Engineer: We are working on a minibinder for the HTH LytTR-type domain-containing protein from Spirosoma; LytTR domains are best known as DNA-binding modules in bacterial regulators.
Target sequence: MNLKAHPATKGAQFRTCPSQILYLTGDVNYCHIHLANGQMVLMSHTLKWYEERWPGFIRIHKQALINPTYARSLHLSIPFSRHGYVSMADQTVLPIARRRLALIQEDLAHLPVQKLAYRLTTNR
Starting binder: SEEEEERIAREFVARAKAKGLTPIETLRIYKLMAEKAGNGPMTERSERILFILFDLLYGDDDQ

Modelled complex:
Amino acid sequence: MNLKAHPATKGAQFRTCPSQILYLTGDVNYCHIHLANGQMVLMSHTLKWYEERWPGFIRIHKQALINPTYARSLHLSIPFSRHGYVSMADQTVLPIARRRLALIQEDLAHLPVQKLAYRLTTNR
Amino acid sequence: SEEEEERIAREFVARAKAKGLTPIETLRIYKLMAEKAGNGPMTERSERILFILFDLLYGDDDQ
């Protein structure tokens, strides 16, 4: 299941342009690229490495870097966004880190914003 | 109740792990099930559970 691409190839093992990438999910040492065709490719670079290479992608969480072309809606708490998530074109939902909410609202201002049905308290 | 919602979320994650699902697949399945059960957008309760799932699956922010 887990496919590995060599760092020296920088995606040369699969020749894809960023327009075919929905989002990347990651761990400390590597990440998975999630393609529009449903394929998932393990890469030996971090999310930070791809974030720097693809400035149009948006880092919404330490484990998630999204292609805004495939983002469908933001789901945010109101009146101030303490919690939220992004809904993607493949119906995946990904969490937005609290520290990134203000920047994400600005970067994705063109998306429909849906109010969360629930107003979360600060701590559980 | 909050305790029941936590239990539901933990049970869902445990079942997903037993089936070998990734966090992405787990969240996608949960959202689909919640929307289907409510015949529309997620209810307040389902959404509270979703945020617990985010913490359980991506909670390395807590570590």
How does the starting design sit?

Analyst: First, a caution: nothing here comes from the bench, so every structure, contact and change in binding we discuss is a computed prediction. In the model, the binder lays helices 2 and 3 and its C-terminal loop against the target. From helix 2, I24 packs against the target's T25, T92 and L94, R28 pairs with the target's D90 and hydrogen-bonds to its T92, and K31 rests on V93. From helix 3, L50, F51 and F54 cover a greasy patch around the target's Y85, while E44, E47 and R48 reach its C-terminal stretch near Y118. In the loop, Y58 packs on the target's H61, Q63 and P95, and D60 forms a salt bridge with K62.

Engineer: Take helix 2 first. The variant is K31Y, a flexible positive chain exchanged for an aromatic ring with a hydroxyl. What does the model say?

Analyst: K31Y is predicted to bind better than the starting design, so it becomes the current lead. K31 packs only on the target's V93; Y31 keeps that contact and adds Y85. A likely reason is that a broad aromatic side chain covers more of this largely nonpolar strand surface than lysine does.

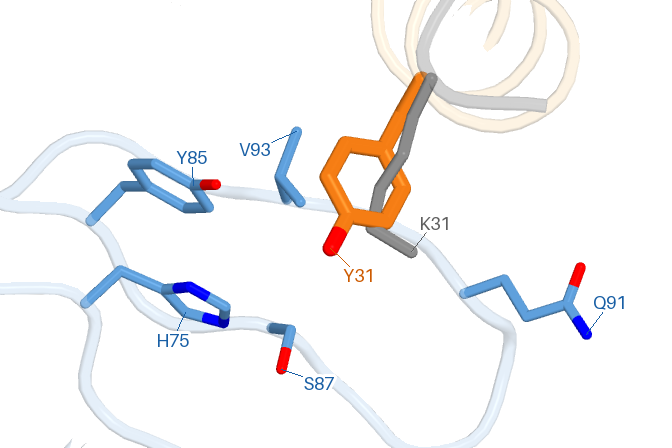
Close-up of K31Y, with the old side chain in gray, the new one in orange and the target's H75, Y85, S87, Q91 and V93 in blue. Each close-up shows one of several predicted models, with close polar atoms joined by dashes; only those that persist from model to model count as bonds in the text.

Engineer: With Y31 in place, the next variant carries two substitutions: R28Y in helix 2 and F51K in helix 3.

Analyst: The predicted effect is strongly negative, and the current lead stays. Before the change, R28 bridges to the target's D90 and hydrogen-bonds to its Y23, while F51 packs on H83, G84, Y85, L116 and Y118. For the variant, the model finds no placement it trusts, so there are no new contacts to read. One substitution removes a positive charge near D90 and the other puts a charge where an aromatic ring sat; either could plausibly hurt, and the pair cannot say which does.

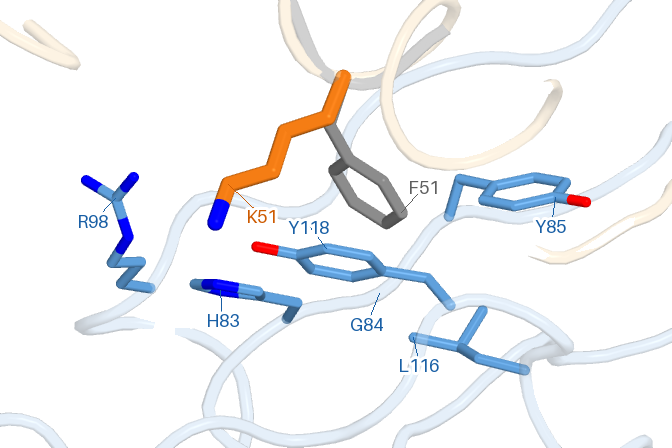
Close-up of F51K, with the variant laid onto the earlier design's pose, near the target's H83, G84, Y85, R98, L116 and Y118.

Engineer: Next is E47D in helix 3, on its own. The charge stays and the side chain gets shorter.

Analyst: E47D is much less likely to bind, by the model, and is not carried forward. E47 hydrogen-bonds to the target's Y85 and to the backbone of A117 and Y118, and packs along L116, A117 and Y118. D47 keeps the bond to Y85 and some packing on L116, but the rest goes. The shorter side chain probably cannot span both areas.

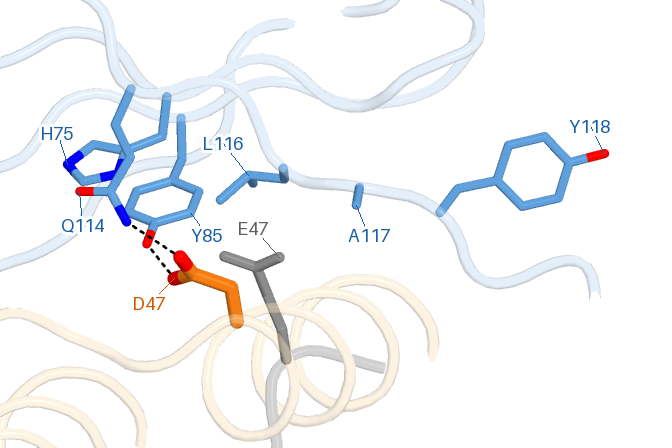
Close-up of E47D, with the target's H75, Y85, Q114, L116, A117 and Y118.

Engineer: Now two neighbors in helix 3 change together, L50T and F51Y.

Analyst: This pair is predicted to impair binding, so the current lead is unchanged. L50 packs on the target's Y85 and V93; T50 keeps only Y85. Y51 gains hydrogen bonds to the backbone of H75, L76 and S77 but gives up G84 and L116, and the whole pose shifts, with the binder's Y31 leaving Y85. The new polar contacts evidently do not make up for the losses in the model. Threonine's smaller, more polar side chain may contribute, though the two substitutions cannot be separated.

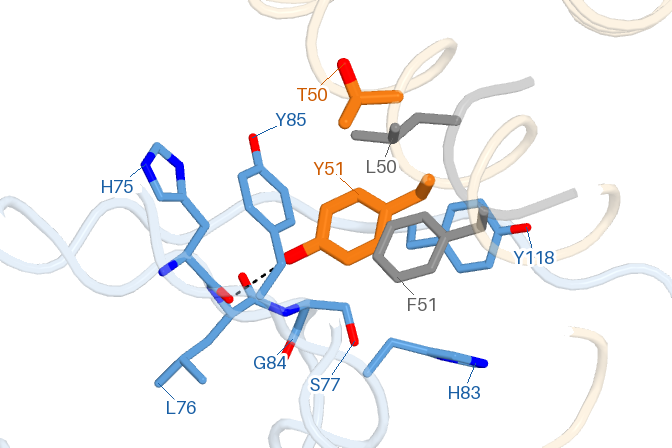
Close-up of F51Y and L50T, with the target's H75, L76, S77, H83, G84, Y85 and Y118.

Engineer: E47D returns, this time paired with L32I in helix 2. Does the partner matter?

Analyst: It seems to: the modelled interface improves, and both substitutions join Y31 in the current lead. Position 32 packs on the target's Q91 before and after, and D47 again keeps Y85 and L116 while losing A117 and Y118. What differs is the pose, which shifts: Y31 moves from Y85 to Q91, E35 hydrogen-bonds to Q91, and R28 trades its salt bridge with D90 for a hydrogen bond to that residue's backbone. These contacts do not fully explain the gain. Since E47D alone does badly, the benefit belongs to the combination, and L32I by itself remains untested.

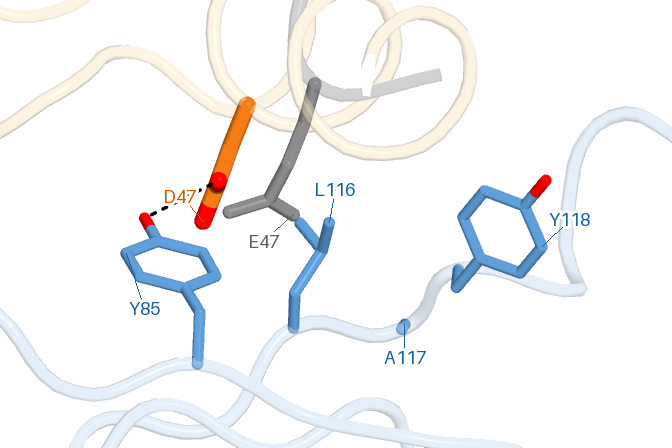
Close-up of E47D, with the target's Y85, L116, A117 and Y118.

Engineer: I52L, also in helix 3, swaps one greasy side chain for another of the same size. What happens there?

Analyst: Predicted binding is essentially unchanged, so I52 stays. I52 only grazes the target's Y118, and L52 has no steady contact at all. With so little at stake and such similar side chains, a neutral result is unsurprising.

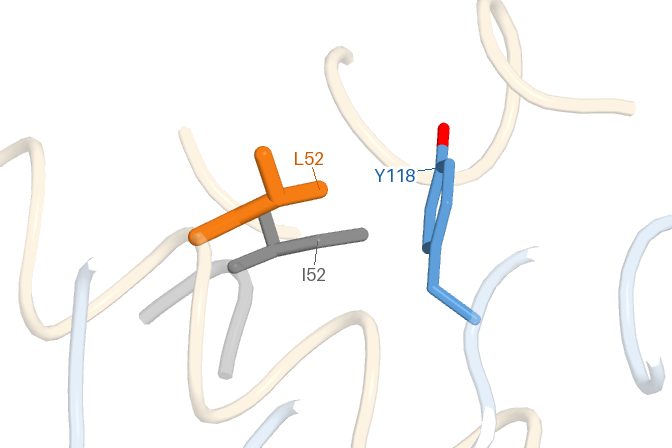
Close-up of I52L, with the target's Y118.

Engineer: The next variant combines P23K, in helix 2, with D60P, in the C-terminal loop.

Analyst: Together they are predicted to improve binding, and both enter the current lead. P23 has no steady contact, whereas K23 hydrogen-bonds to the target's Q63. D60 gives up a salt bridge with R98, and P60 touches nothing in its place. Elsewhere, Y31 packs on the target's Y85 again, F51 regains G84 and Y58 regains Q63, while I24 loses L94. The recovered aromatic contacts may matter more than the lost salt bridge, but the pair leaves the credit undivided.

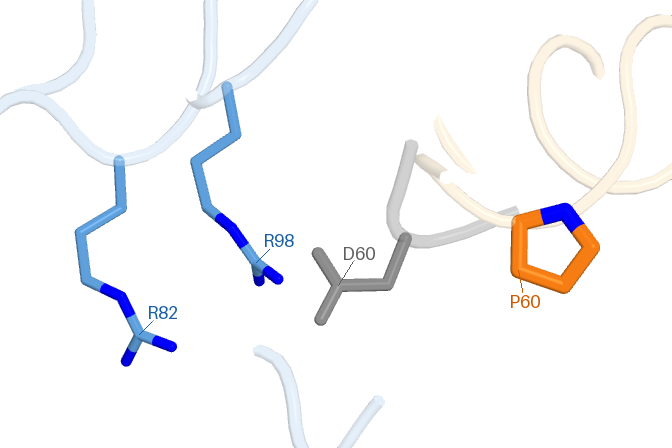
Close-up of D60P, with the target's R82 and R98.

Engineer: F54I, in helix 3, replaces an aromatic ring with a smaller, branched aliphatic chain.

Analyst: The model sees no real difference, and F54 is kept. That is notable, because F54 packs on the target's Y85, V93, L94 and P95, while I54 holds only Y85. Other binder residues pick up contacts: L27 reaches V93, E35 hydrogen-bonds to Q91, and E44 packs on L116. These may offset the loss, and both side chains are hydrophobic, which suits this patch.

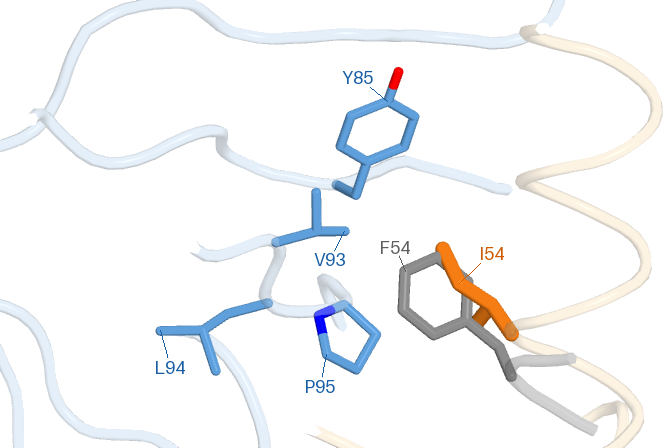
Close-up of F54I, with the target's Y85, V93, L94 and P95.

Engineer: Position 51 comes up again, now alone: F51E, an aromatic ring for a negative charge.

Analyst: F51E is predicted to bind worse, and F51 remains. The phenylalanine packs on the target's H83, G84 and Y85; the glutamate keeps only H83. R28 regains its salt bridge with D90, and D47 switches its hydrogen bond from Y85 to H83, yet the model still disfavors the variant. A charged side chain is probably a poor stand-in for a ring against this aromatic surface.

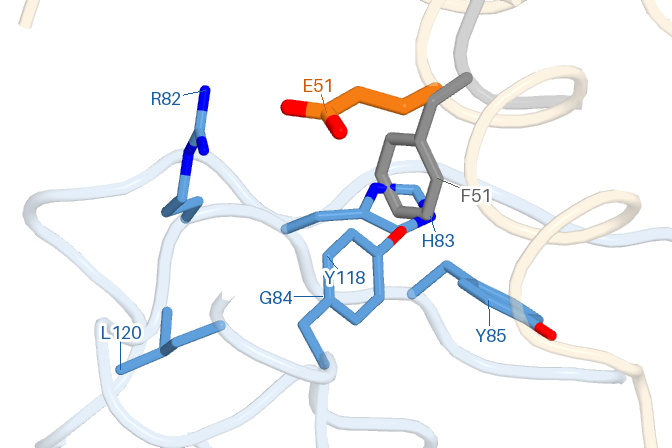
Close-up of F51E, with the target's R82, H83, G84, Y85, Y118 and L120.

Engineer: What about L27F in helix 2? It stays hydrophobic but gets bulkier.

Analyst: Here the modelled interface deteriorates badly, so L27 stays. It is a useful warning about counting contacts: L27 scarcely meets the target's V93, while F27 packs on both Y85 and V93. Around it, though, K23 loses Q63, F54 loses L94 and D62 loses its salt bridge with K62. The larger ring may crowd its neighbors, though that is only an inference.

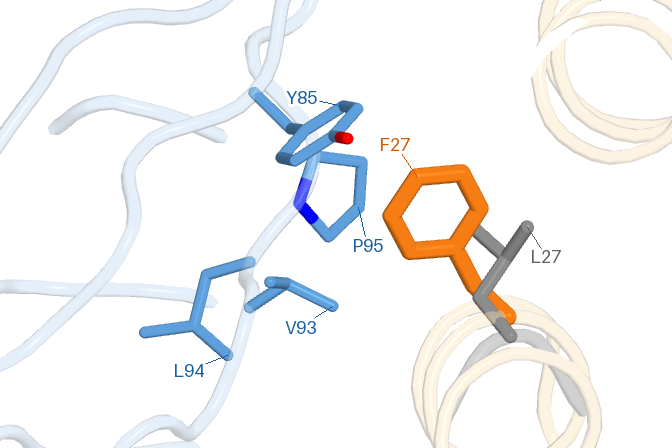
Close-up of L27F, with the old binder laid onto the new pose, near the target's Y85, V93, L94 and P95.

Engineer: In the C-terminal loop, Y58S trades a large aromatic side chain for a small polar one.

Analyst: Y58S is less likely to bind, by the model, and the current lead keeps its tyrosine. Y58 packs on the target's H61, Q63 and P95; S58 has no steady contact. The nearby K23 bond to Q63 and the D62 salt bridge with K62 disappear too, while R28 regains D90. Serine is likely just too small to fill the tyrosine's place.

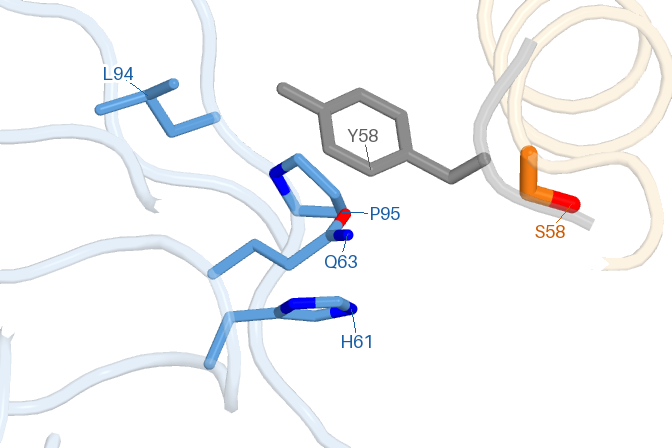
Close-up of Y58S, with the target's H61, Q63, L94 and P95.

Engineer: Back to position 31, with Y31L. Would a plain greasy side chain do as well?

Analyst: No, the predicted effect is strongly negative, and Y31 stays. In the current lead, Y31 hydrogen-bonds to the target's R72 and packs on Y85, S87, Q91 and V93. L31 retains V93 alone, and R28 and I32 lose their packing on Q91. Leucine lacks both the ring's breadth and the hydroxyl's polarity, which fits the earlier gain when tyrosine replaced lysine.

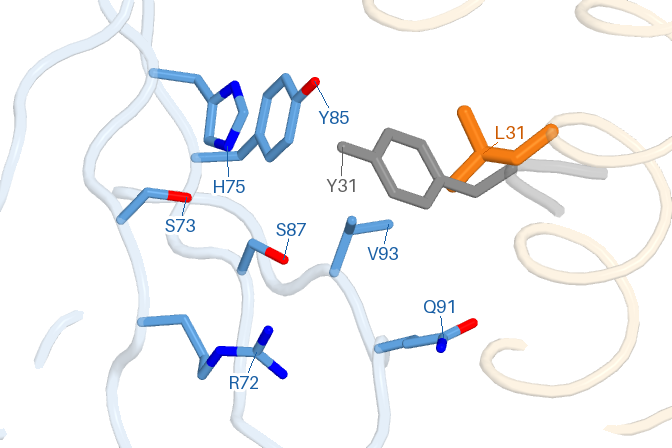
Close-up of Y31L, with the target's R72, S73, H75, Y85, S87, Q91 and V93.

Engineer: Another double variant follows: R28N in helix 2 with L50V in helix 3.

Analyst: It is predicted to bind far worse and is set aside. R28 packs on the target's Q91 and T92, and L50 on Y85, but the variant has no reliable modelled pose, so its contacts are unknown. Both new side chains are smaller, and asparagine also drops the positive charge. Either change might be responsible.

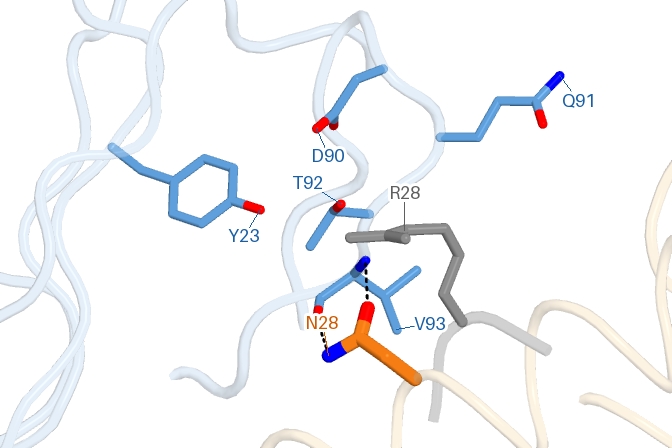
Close-up of R28N, with the target's Y23, D90, Q91, T92 and V93.

Engineer: K23L removes the charge from the lysine that came in with P23K. Is that lysine needed?

Analyst: Apparently not: predicted binding holds level, and K23 is retained. L23 loses the hydrogen bond to the target's Q63 and makes no steady contact. Meanwhile R28 gains a hydrogen bond to the target's own Y23 and a salt bridge with D90, which may compensate. So the lysine's bond to Q63 is probably not what made the earlier pair succeed.

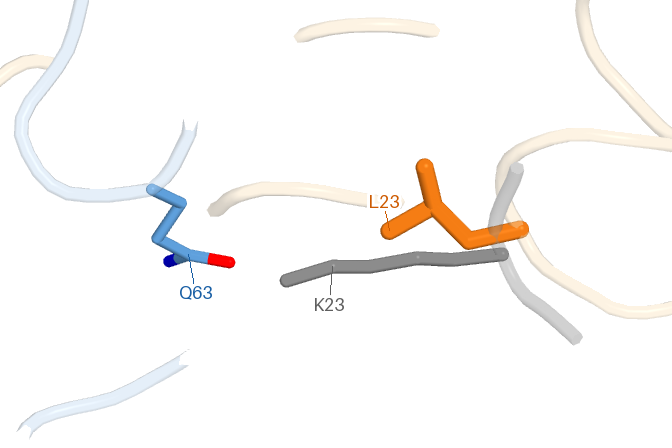
Close-up of K23L, with the target's Q63.

Engineer: Two aromatic side chains come in together next: L27Y in helix 2 and R48F in helix 3.

Analyst: The pair is predicted to impair binding severely, leaving the current lead as it was. Y27 does hydrogen-bond to the backbone of the target's V93, but position 48 has no steady contact with either side chain. The pose shifts: K23 leaves Q63 for a salt bridge with the target's D27, and I24 moves from T25 to H34. As with F27, extra bulk at position 27 may be the trouble, though R48F blurs the reading.

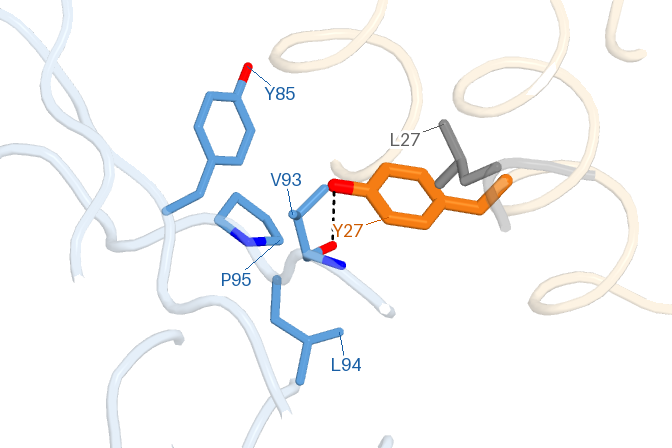
Close-up of L27Y, with the target's Y85, V93, L94 and P95.

Engineer: And L27E with R28E, two adjacent negative charges in helix 2?

Analyst: This variant, too, is predicted to bind far worse, and neither substitution is kept. L27 barely meets the target's V93, while R28 packs on Q91 and T92; the variant yields no dependable pose to compare. Reversing the charge at 28 near the target's D90 probably invites repulsion, but the contribution of L27E cannot be separated.

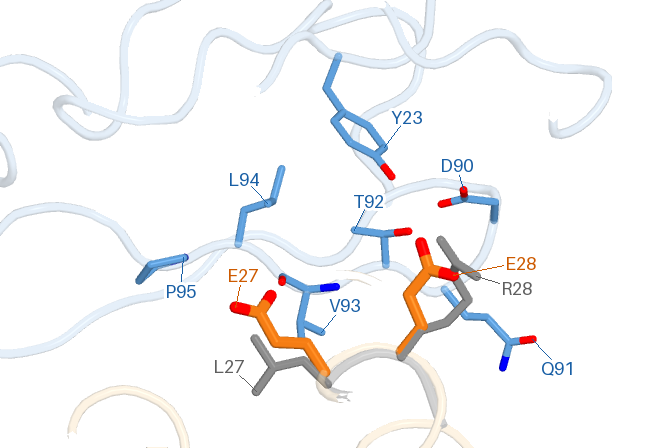
Close-up of R28E and L27E, with the variant laid onto the earlier design's pose, near the target's Y23, D90, Q91, T92, V93, L94 and P95.

Engineer: Which design stands at the end, and how does it compare with the start?

Analyst: The best is the lead set by P23K with D60P, which also carries K31Y, L32I and E47D. It is predicted to bind far better than the starting design, with a confidently modelled interface, though whether it truly binds is unknown.
Final binder: SEEEEERIAREFVARAKAKGLTKIETLRIYYIMAEKAGNGPMTERSDRILFILFDLLYGPDDQ

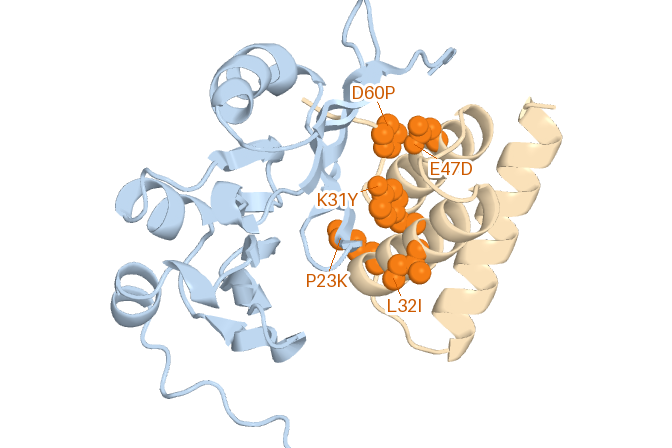
The whole final complex, with the target in pale blue, the binder in pale orange and the side chains that differ from the start as orange spheres.

Engineer: So what does this target want from a binder?

Analyst: The predictions favor aromatic and greasy side chains over the target's Y85 and V93 strands, with polar groups around them. Position 31 has the clearest preference: tyrosine beats both lysine and leucine. Position 51 favors phenylalanine; glutamate alone is worse, and lysine and tyrosine fail only in pairs, so they count for less. Position 58 wants tyrosine's bulk rather than serine. Position 54 accepts phenylalanine or isoleucine, so a hydrophobic side chain seems to be enough.

Other positions call for caution. Leucine is the safe choice at 27, where phenylalanine alone does great harm despite adding contacts, and where tyrosine and glutamate also fail in pairs. Arginine at 28 and leucine at 50 are worth keeping, but their replacements were only ever tested alongside other substitutions. Aspartate at 47 is favored together with isoleucine at 32, not with leucine there. Position 23 takes lysine or leucine equally, 52 takes isoleucine or leucine, and proline at 60 is supported only as part of its pair. Above all, the predictions advise against putting a charge at 51, shrinking the aromatics at 31 and 58, or judging a substitution by its new contacts alone.